# Side-chain changes in a minibinder for glycine cleavage system H protein

Target, glycine cleavage system H protein from Comamonadaceae: MIRYTAEHFWVRLEEGGTAVAGITRHAQDTLGDIVVVDVTASGRQAENTVIGVVESVKTASDLHMPLDAEITEVNAALADNPALVNEDPMGAGWMLRLAHVDEARFATLLDEAAYDAFTGA

Starting binder, 73 residues: SLEIEREYEEPKQVLRVELYIFFKMLASGGLSEEGVREVRSEARRLKAELIATRERLKARRAARAAARGEPPQ

The two are predicted to dock like this:
Amino acid sequence: MIRYTAEHFWVRLEEGGTAVAGITRHAQDTLGDIVVVDVTASGRQAENTVIGVVESVKTASDLHMPLDAEITEVNAALADNPALVNEDPMGAGWMLRLAHVDEARFATLLDEAAYDAFTGA
Amino acid sequence: SLEIEREYEEPKQVLRVELYIFFKMLASGGLSEEGVREVRSEARRLKAELIATRERLKARRAARAAARGEPPQ
Repeated sequence: MIRYTAEHFWVRLEEGGTAVAGITRHAQDTLGDIVVVDVTASGRQAENTVIGVVESVKTASDLHMPLDAEITEVNAALADNPALVNEDPMGAGWMLRLAHVDEARFATLLDEAAYDAFTGA
Repeated sequence: SLEIEREYEEPKQVLRVELYIFFKMLASGGLSEEGVREVRSEARRLKAELIATRERLKARRAARAAARGEPPQ
């Protein structure tokens, strides 16, 4: 199941309170060609904490923690191939693996219809 | 402020475009093994410089806000 944040993260909930997260296709389209994904935070982080930065040819944007959770892994492939975020933002372009996700909080995030309405799609 | 952003924005833009070009070269499949190593080495250097430039801008904005008694952004 996939939910979205107002800061343009997608979050895919997995079993056992784990999840995978990254930025949406809307976000990568707005940013343009991505040249750096720099996640500086690790371990337990509060929702909306700045955990890193994305740099594109046009601009930079802070990455905000999508949920209270523990960051257990960052996608190492993005160091030498940040274009994966442009090409496949919800697949090979994933950014974070999370643990200890509260499923009740996850269920209050935006579903696809609400996110599409939020972005005007 | 906008003045601080303009002061640092042009150097960052050059670095971003250079990084983009290097990643396009790597994706092309046309480089020798030595060429790949050289481009990856340069891309890592530019990435570090871009990150350092961004951190200097953030530090300067925070220092200016503090000098005016404003909360940090």

The site centres on the target's strand residues V35 to D38, with V53, E55 and D62 on strands and D33 and V57 in loops. Target A79, D80 and P82 add a helical patch. The binder lays two helices against this mix of valines and acids.

Every structure and outcome here is computed, with no measured affinity behind it. Each step makes one change to the parent sequence, the best design so far.

## Step 1

Q: Up, down or flat: predicted binding after R16W?

A: Down, sharply. In the binder's first helix, R16 forms a salt bridge with target E55, hydrogen bonds to the backbone of target S56 and lies against target V35, V57 and T59. The tryptophan variant has no reliable pose, plausibly because a bulky, neutral ring cannot reproduce that polar network.

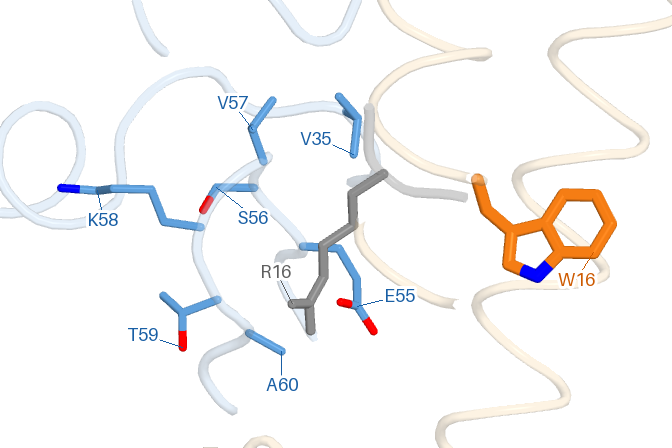
R16W overlaid on the parent pose near target V35, E55 and S56, with the old side chain gray, the new one orange and target residues blue. Only one of the repeated predictions is pictured each time, with dashes for its possible hydrogen bonds; some don't hold up in repeat predictions, and the text doesn't count them.

## Step 2

Q: Should I expect F23R to boost binding?

A: No, expect about the same. F23, in the first helix, rests against target V35, D80 and P82. Arginine still touches V35 and P82 and adds hydrogen bonds to the target backbone at V35 and D80, which may offset the loss of the ring. The parent sequence keeps F23.

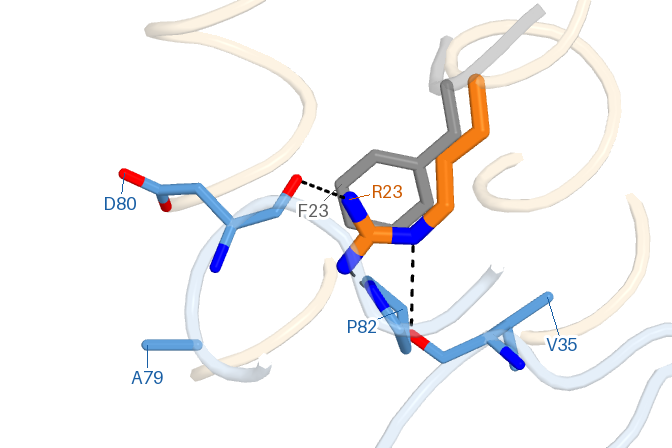
F23R beside target V35, D80 and P82.

## Step 3

Q: How does R40P stack up against the parent sequence on modelled binding?

A: Far behind it. R40 only grazes target D80, yet the proline variant cannot be placed with confidence. Proline lacks the backbone NH that a helix uses for hydrogen bonding, so it probably distorts the binder's second helix.

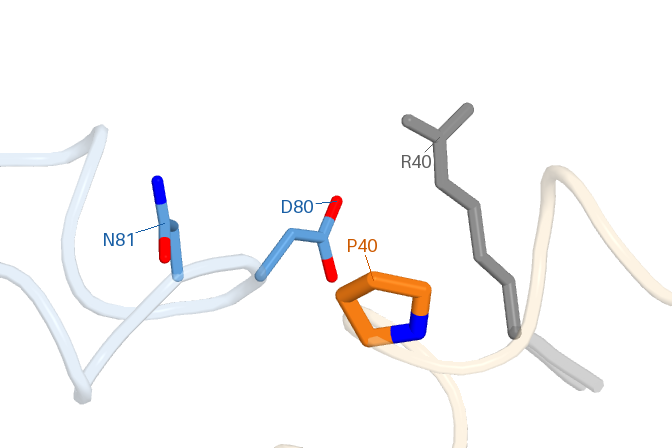
R40P overlaid on the parent pose near target D80 and N81.

## Step 4

Q: Is L50N predicted to bind better than, worse than or the same as the parent sequence?

A: Much worse. L50, in the second helix, lies against target E55, and with asparagine no dependable complex emerges. A small polar amide is likely a poor substitute for leucine's hydrocarbon surface.

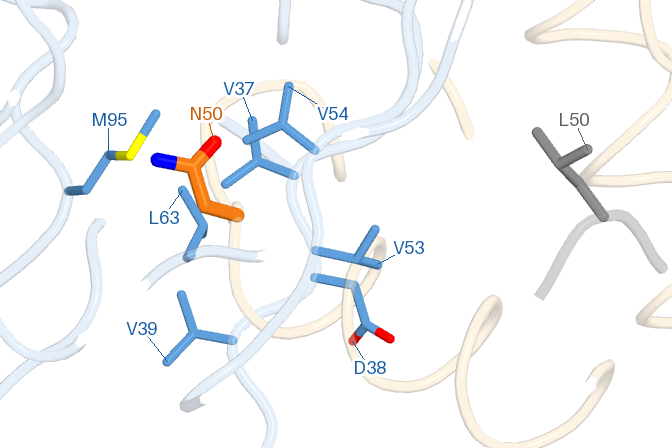
L50N overlaid on the parent pose, with target V37, D38 and V53 among the residues drawn.

## Step 5

Q: What is the predicted consequence of K58R for target engagement?

A: Probably stronger engagement. The binder's K58, in the second helix, just brushes target D62, and arginine makes no consistent target contact in this model. The charge is unchanged, and these contacts do not explain the gain. K58R joins the parent sequence.

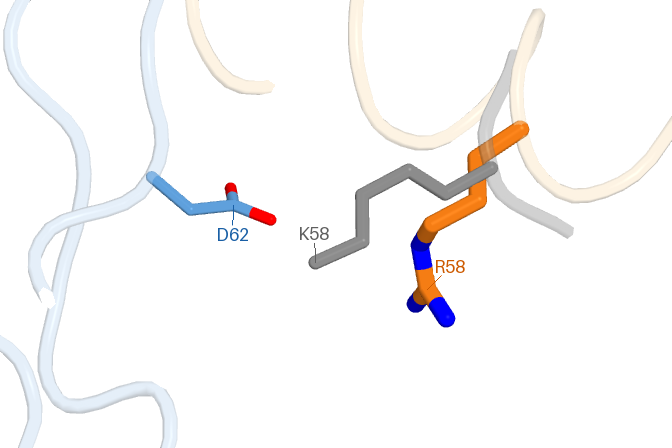
The binder's K58R change near target D62.

## Step 6

Q: Which word fits the predicted binding of Q13F: stronger or weaker?

A: Weaker, by a wide margin. Q13, in the first helix, hydrogen bonds to the backbone of target V57. A phenyl ring cannot make that bond, which may be why the variant finds no convincing pose.

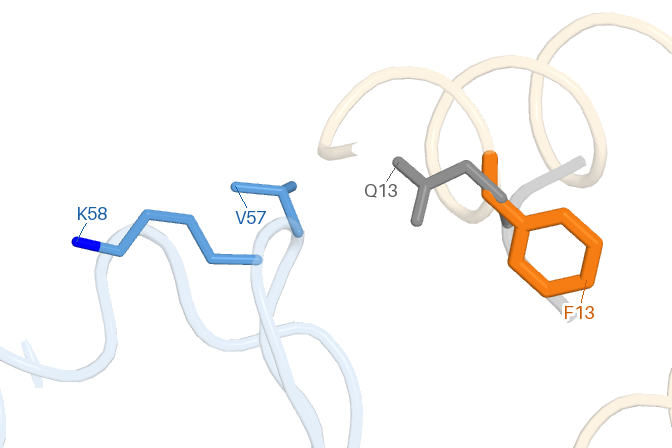
Q13F beside target V57 and K58.

## Step 7

Q: Up, down or flat: modelled binding after L26E?

A: Far down. L26, in the first helix, makes only glancing contact with target D80, and the glutamate variant has no reliable placement. So little contact is lost that repulsion between the two acids seems a likelier cause.

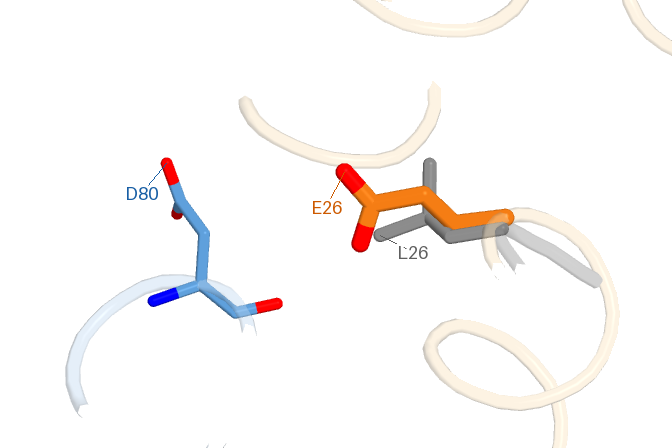
L26E overlaid on the parent pose near target D80.

## Step 8

Q: Should I expect R54L to boost binding?

A: No, expect a decline. From the second helix, R54 leans on target V53 and forms a salt bridge with target D62. Leucine leaves the pose uncertain. It could suit a valine neighbour, so the loss suggests that arginine's charge and reach matter.

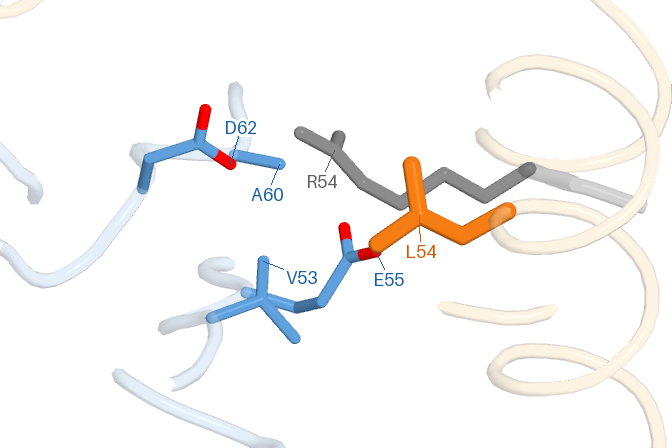
R54L beside target V53, E55 and D62.

## Step 9

Q: How does R44Y stack up against the parent sequence on predicted binding?

A: Roughly level. R44, in the second helix, pairs with target D80 in the starting design but has no steady partner in this parent. Tyrosine touches and hydrogen bonds to that aspartate, and the binder shifts.

Binder K47 gains a hydrogen bond to the backbone of target A79, and R54 a salt bridge with target D38. Binder L2, I4 and F23 lose contact with target H8, L31 and V35, respectively. Gains and losses appear to cancel, and R44 stays.

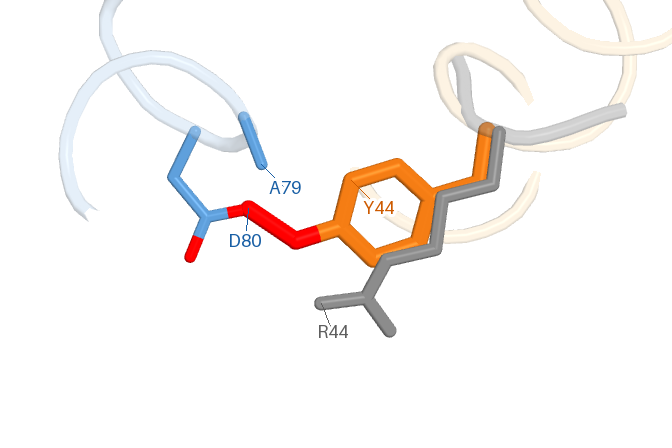
R44Y beside target A79 and D80.

## Step 10

Q: Is K47R better, worse or the same for predicted binding?

A: Better. In the parent, the second helix's K47 touches only target V36. Arginine keeps that contact, reaches target A79 and hydrogen bonds to the backbone of target V37. Its broad guanidinium group, with several hydrogen bond donors, may suit this strand.

The pose also moves, bringing I51 against target V36 and R54 into a salt bridge with target D38. Binder L2, I4 and F23 part from target H8, L31 and D80, respectively. K47R is carried forward alongside K58R.

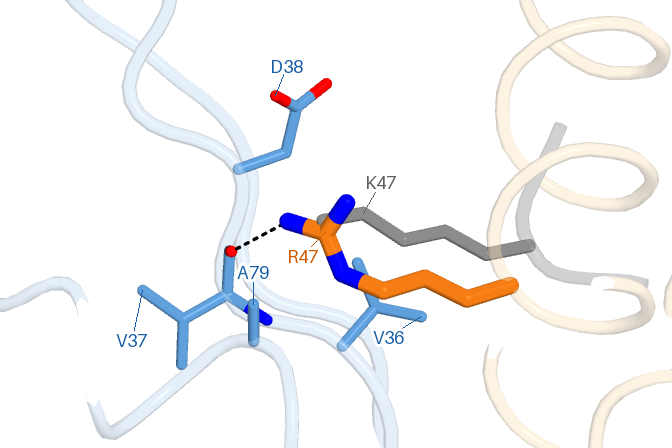
K47R beside target V36, V37, D38 and A79.

## Step 11

Q: Up, down or flat: computed binding after Y20F?

A: Flat. Y20, in the first helix, lies against target D33 and V57. Phenylalanine keeps both contacts and adds target V35, suggesting that the hydroxyl contributes little. The parent sequence retains Y20.

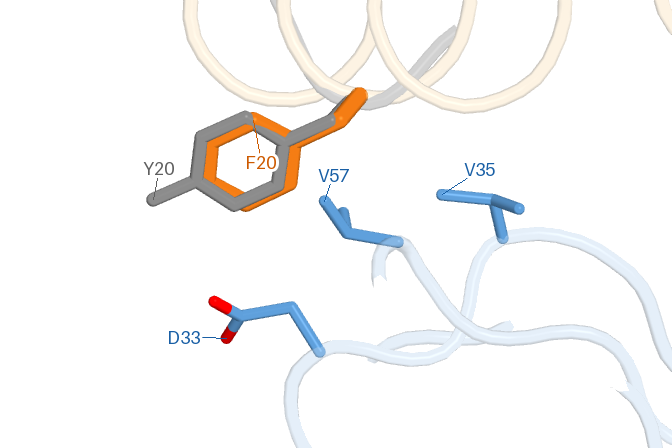
Y20F beside target D33, V35 and V57.

## Step 12

Q: Should I expect R47E to boost binding?

A: No, expect a steep decline. R47 contacts target V36 and A79 and bonds to the backbone of target V37, whereas glutamate yields no trustworthy pose. A carboxylate cannot donate that hydrogen bond and is probably repelled by target D38.

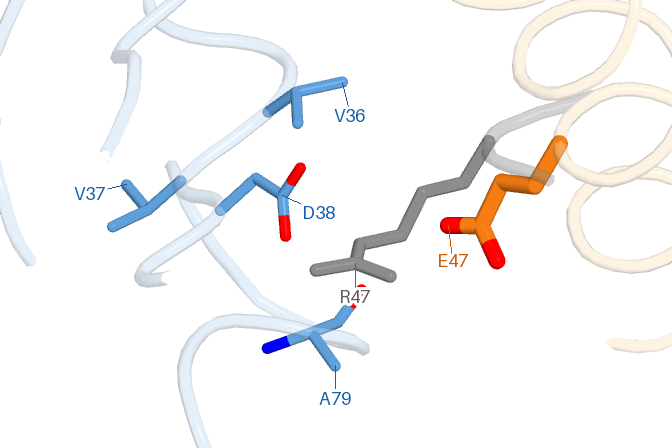
R47E overlaid on the parent pose near target V36, V37, D38 and A79.

## Step 13

Q: How does R16G stack up against the parent sequence on predicted binding?

A: Far behind it. Here R16 pairs with target E55 and touches target V35, V57 and T59. Glycine removes the side chain, and the complex becomes uncertain. Since tryptophan also fares badly, the position seems to need arginine's charge and shape more than bulk alone.

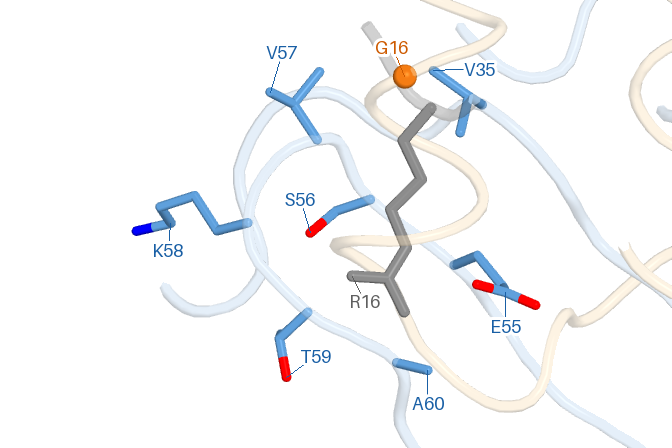
R16G overlaid on the parent pose near target V35, E55, V57 and T59.

## Step 14

Q: With R47 and R58 in the binder, is L50N predicted to bind better, worse or the same?

A: Much worse again. L50 now touches target V36 as well as E55, and asparagine gives no credible pose. The same result in two backgrounds supports a need for nonpolar packing here.

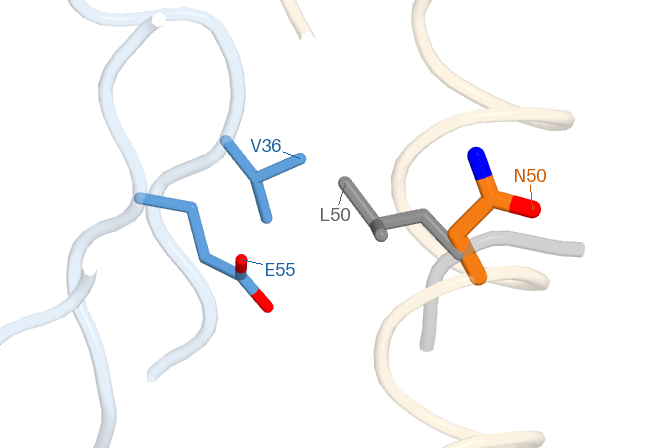
L50N overlaid on the parent pose near target V36 and E55.

## Step 15

Q: What is the predicted consequence of R44K for target engagement?

A: Probably no change. In this parent R44 forms a salt bridge with target D80, which lysine hardly reaches. Together with the tyrosine result, this suggests that the bridge is dispensable. R44 is kept.

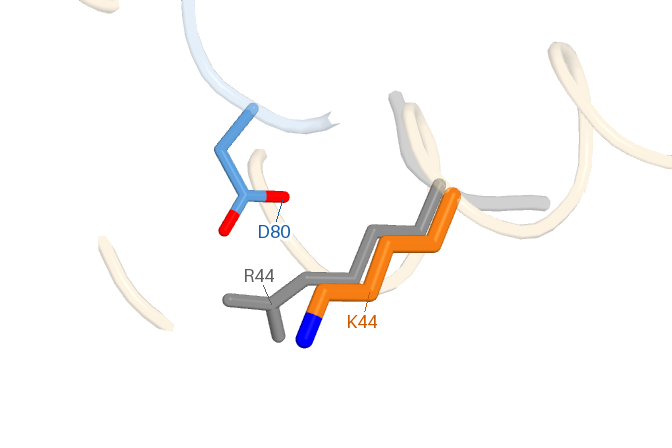
R44K beside target D80.

## Step 16

Q: Which word fits the modelled binding of F23I: stronger or weaker?

A: Much weaker. Isoleucine touches target V35 and P82 just as phenylalanine does, but other contacts rearrange. Binder R16 loses target V35, R47 loses target A79, and the salt bridge to target D38 passes from R54 to R47. Y20 gains target V35.

Arginine is tolerated here in an earlier parent, so a ring seems optional. Isoleucine's short, beta-branched shape may fit poorly, though the contacts do not fully explain so large a drop.

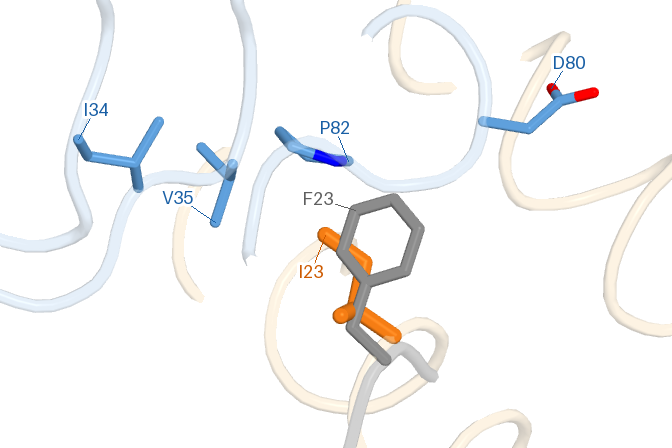
F23I beside target I34, V35, D80 and P82.

## Step 17

Q: Up, down or flat: predicted binding after L19K?

A: Down, heavily. L19, in the first helix, covers target V35, and the lysine variant has no dependable pose. Even on an acidic site, burying a positive charge against a valine is likely to be costly.

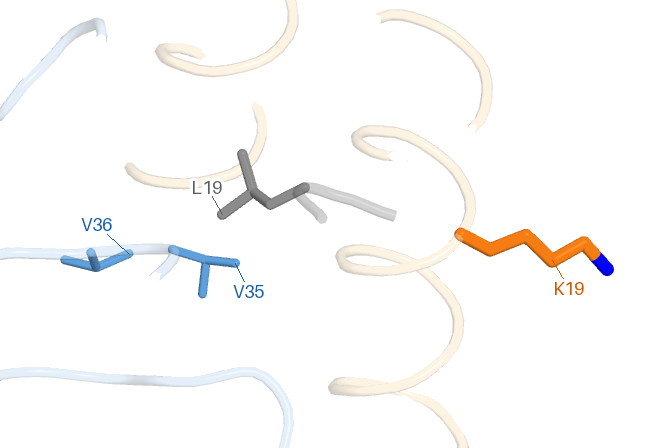
L19K overlaid on the parent pose near target V35 and V36.

## Step 18

Q: Should I expect K12L to boost binding?

A: Yes, a large boost is predicted. Neither residue at this first-helix position holds a lasting target contact. Elsewhere, R16 loses target V57, while R54 loses target V53 and its salt bridge with target D38. The contacts do not explain the gain, although leucine might stabilize the binder's own fold. K12L is carried forward.

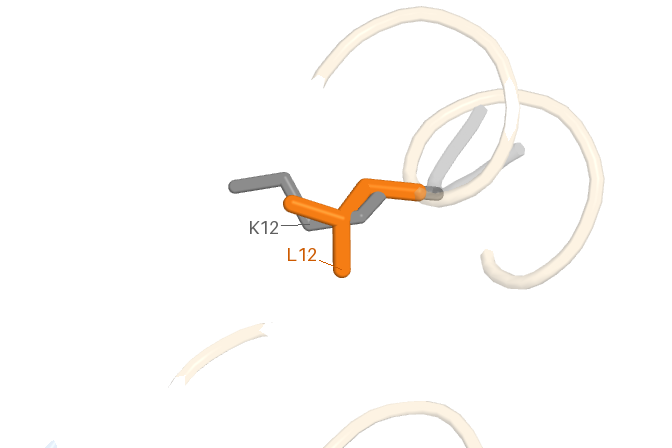
K12L, with no target residue close enough to be drawn.

## The best design and what the target favors

The best design combines K12L, K47R and K58R, and its predicted binding is far better than that of the start.

Final sequence: SLEIEREYEEPLQVLRVELYIFFKMLASGGLSEEGVREVRSEARRLRAELIATRERLRARRAARAAARGEPPQ

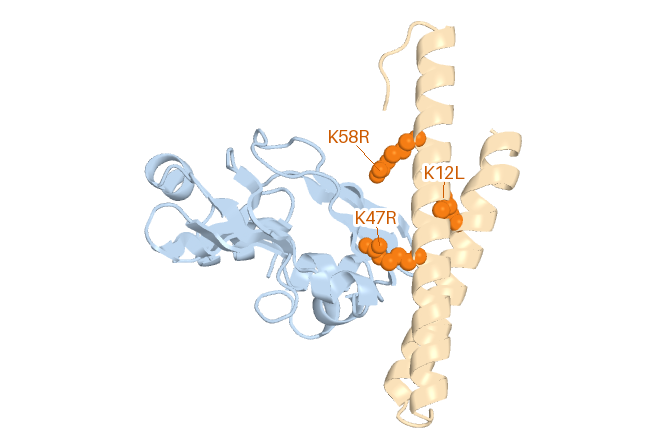
The whole final complex, with the target pale blue, the binder pale orange and the side chains changed by K12L, K47R and K58R as orange spheres.

The predictions favor nonpolar side chains over the target's valines. In the confidently modelled final complex, binder L19 and F23 cover target V35, L50 and I51 meet target V36, and Y20 lies against target V57. Position 20 accepts tyrosine or phenylalanine, and position 23 phenylalanine or arginine.

Around this patch, they favor side chains that reach the target's backbone and acids. Binder Q13, R16 and R47 hydrogen bond to the backbone of target V57, S56 and V37, respectively. R16 and R54 pair with target E55, R44 with target D80 and, in this final model, R58 with target D62. Position 44 also tolerates lysine or tyrosine, while position 12 favors leucine over lysine without steadily touching the target.

The predictions argue against acids at binder positions 26 and 47, lysine at 19, asparagine at 50, isoleucine at 23 and proline at 40. They also disfavor trading the polar side chains of Q13, R16 or R54 for nonpolar ones.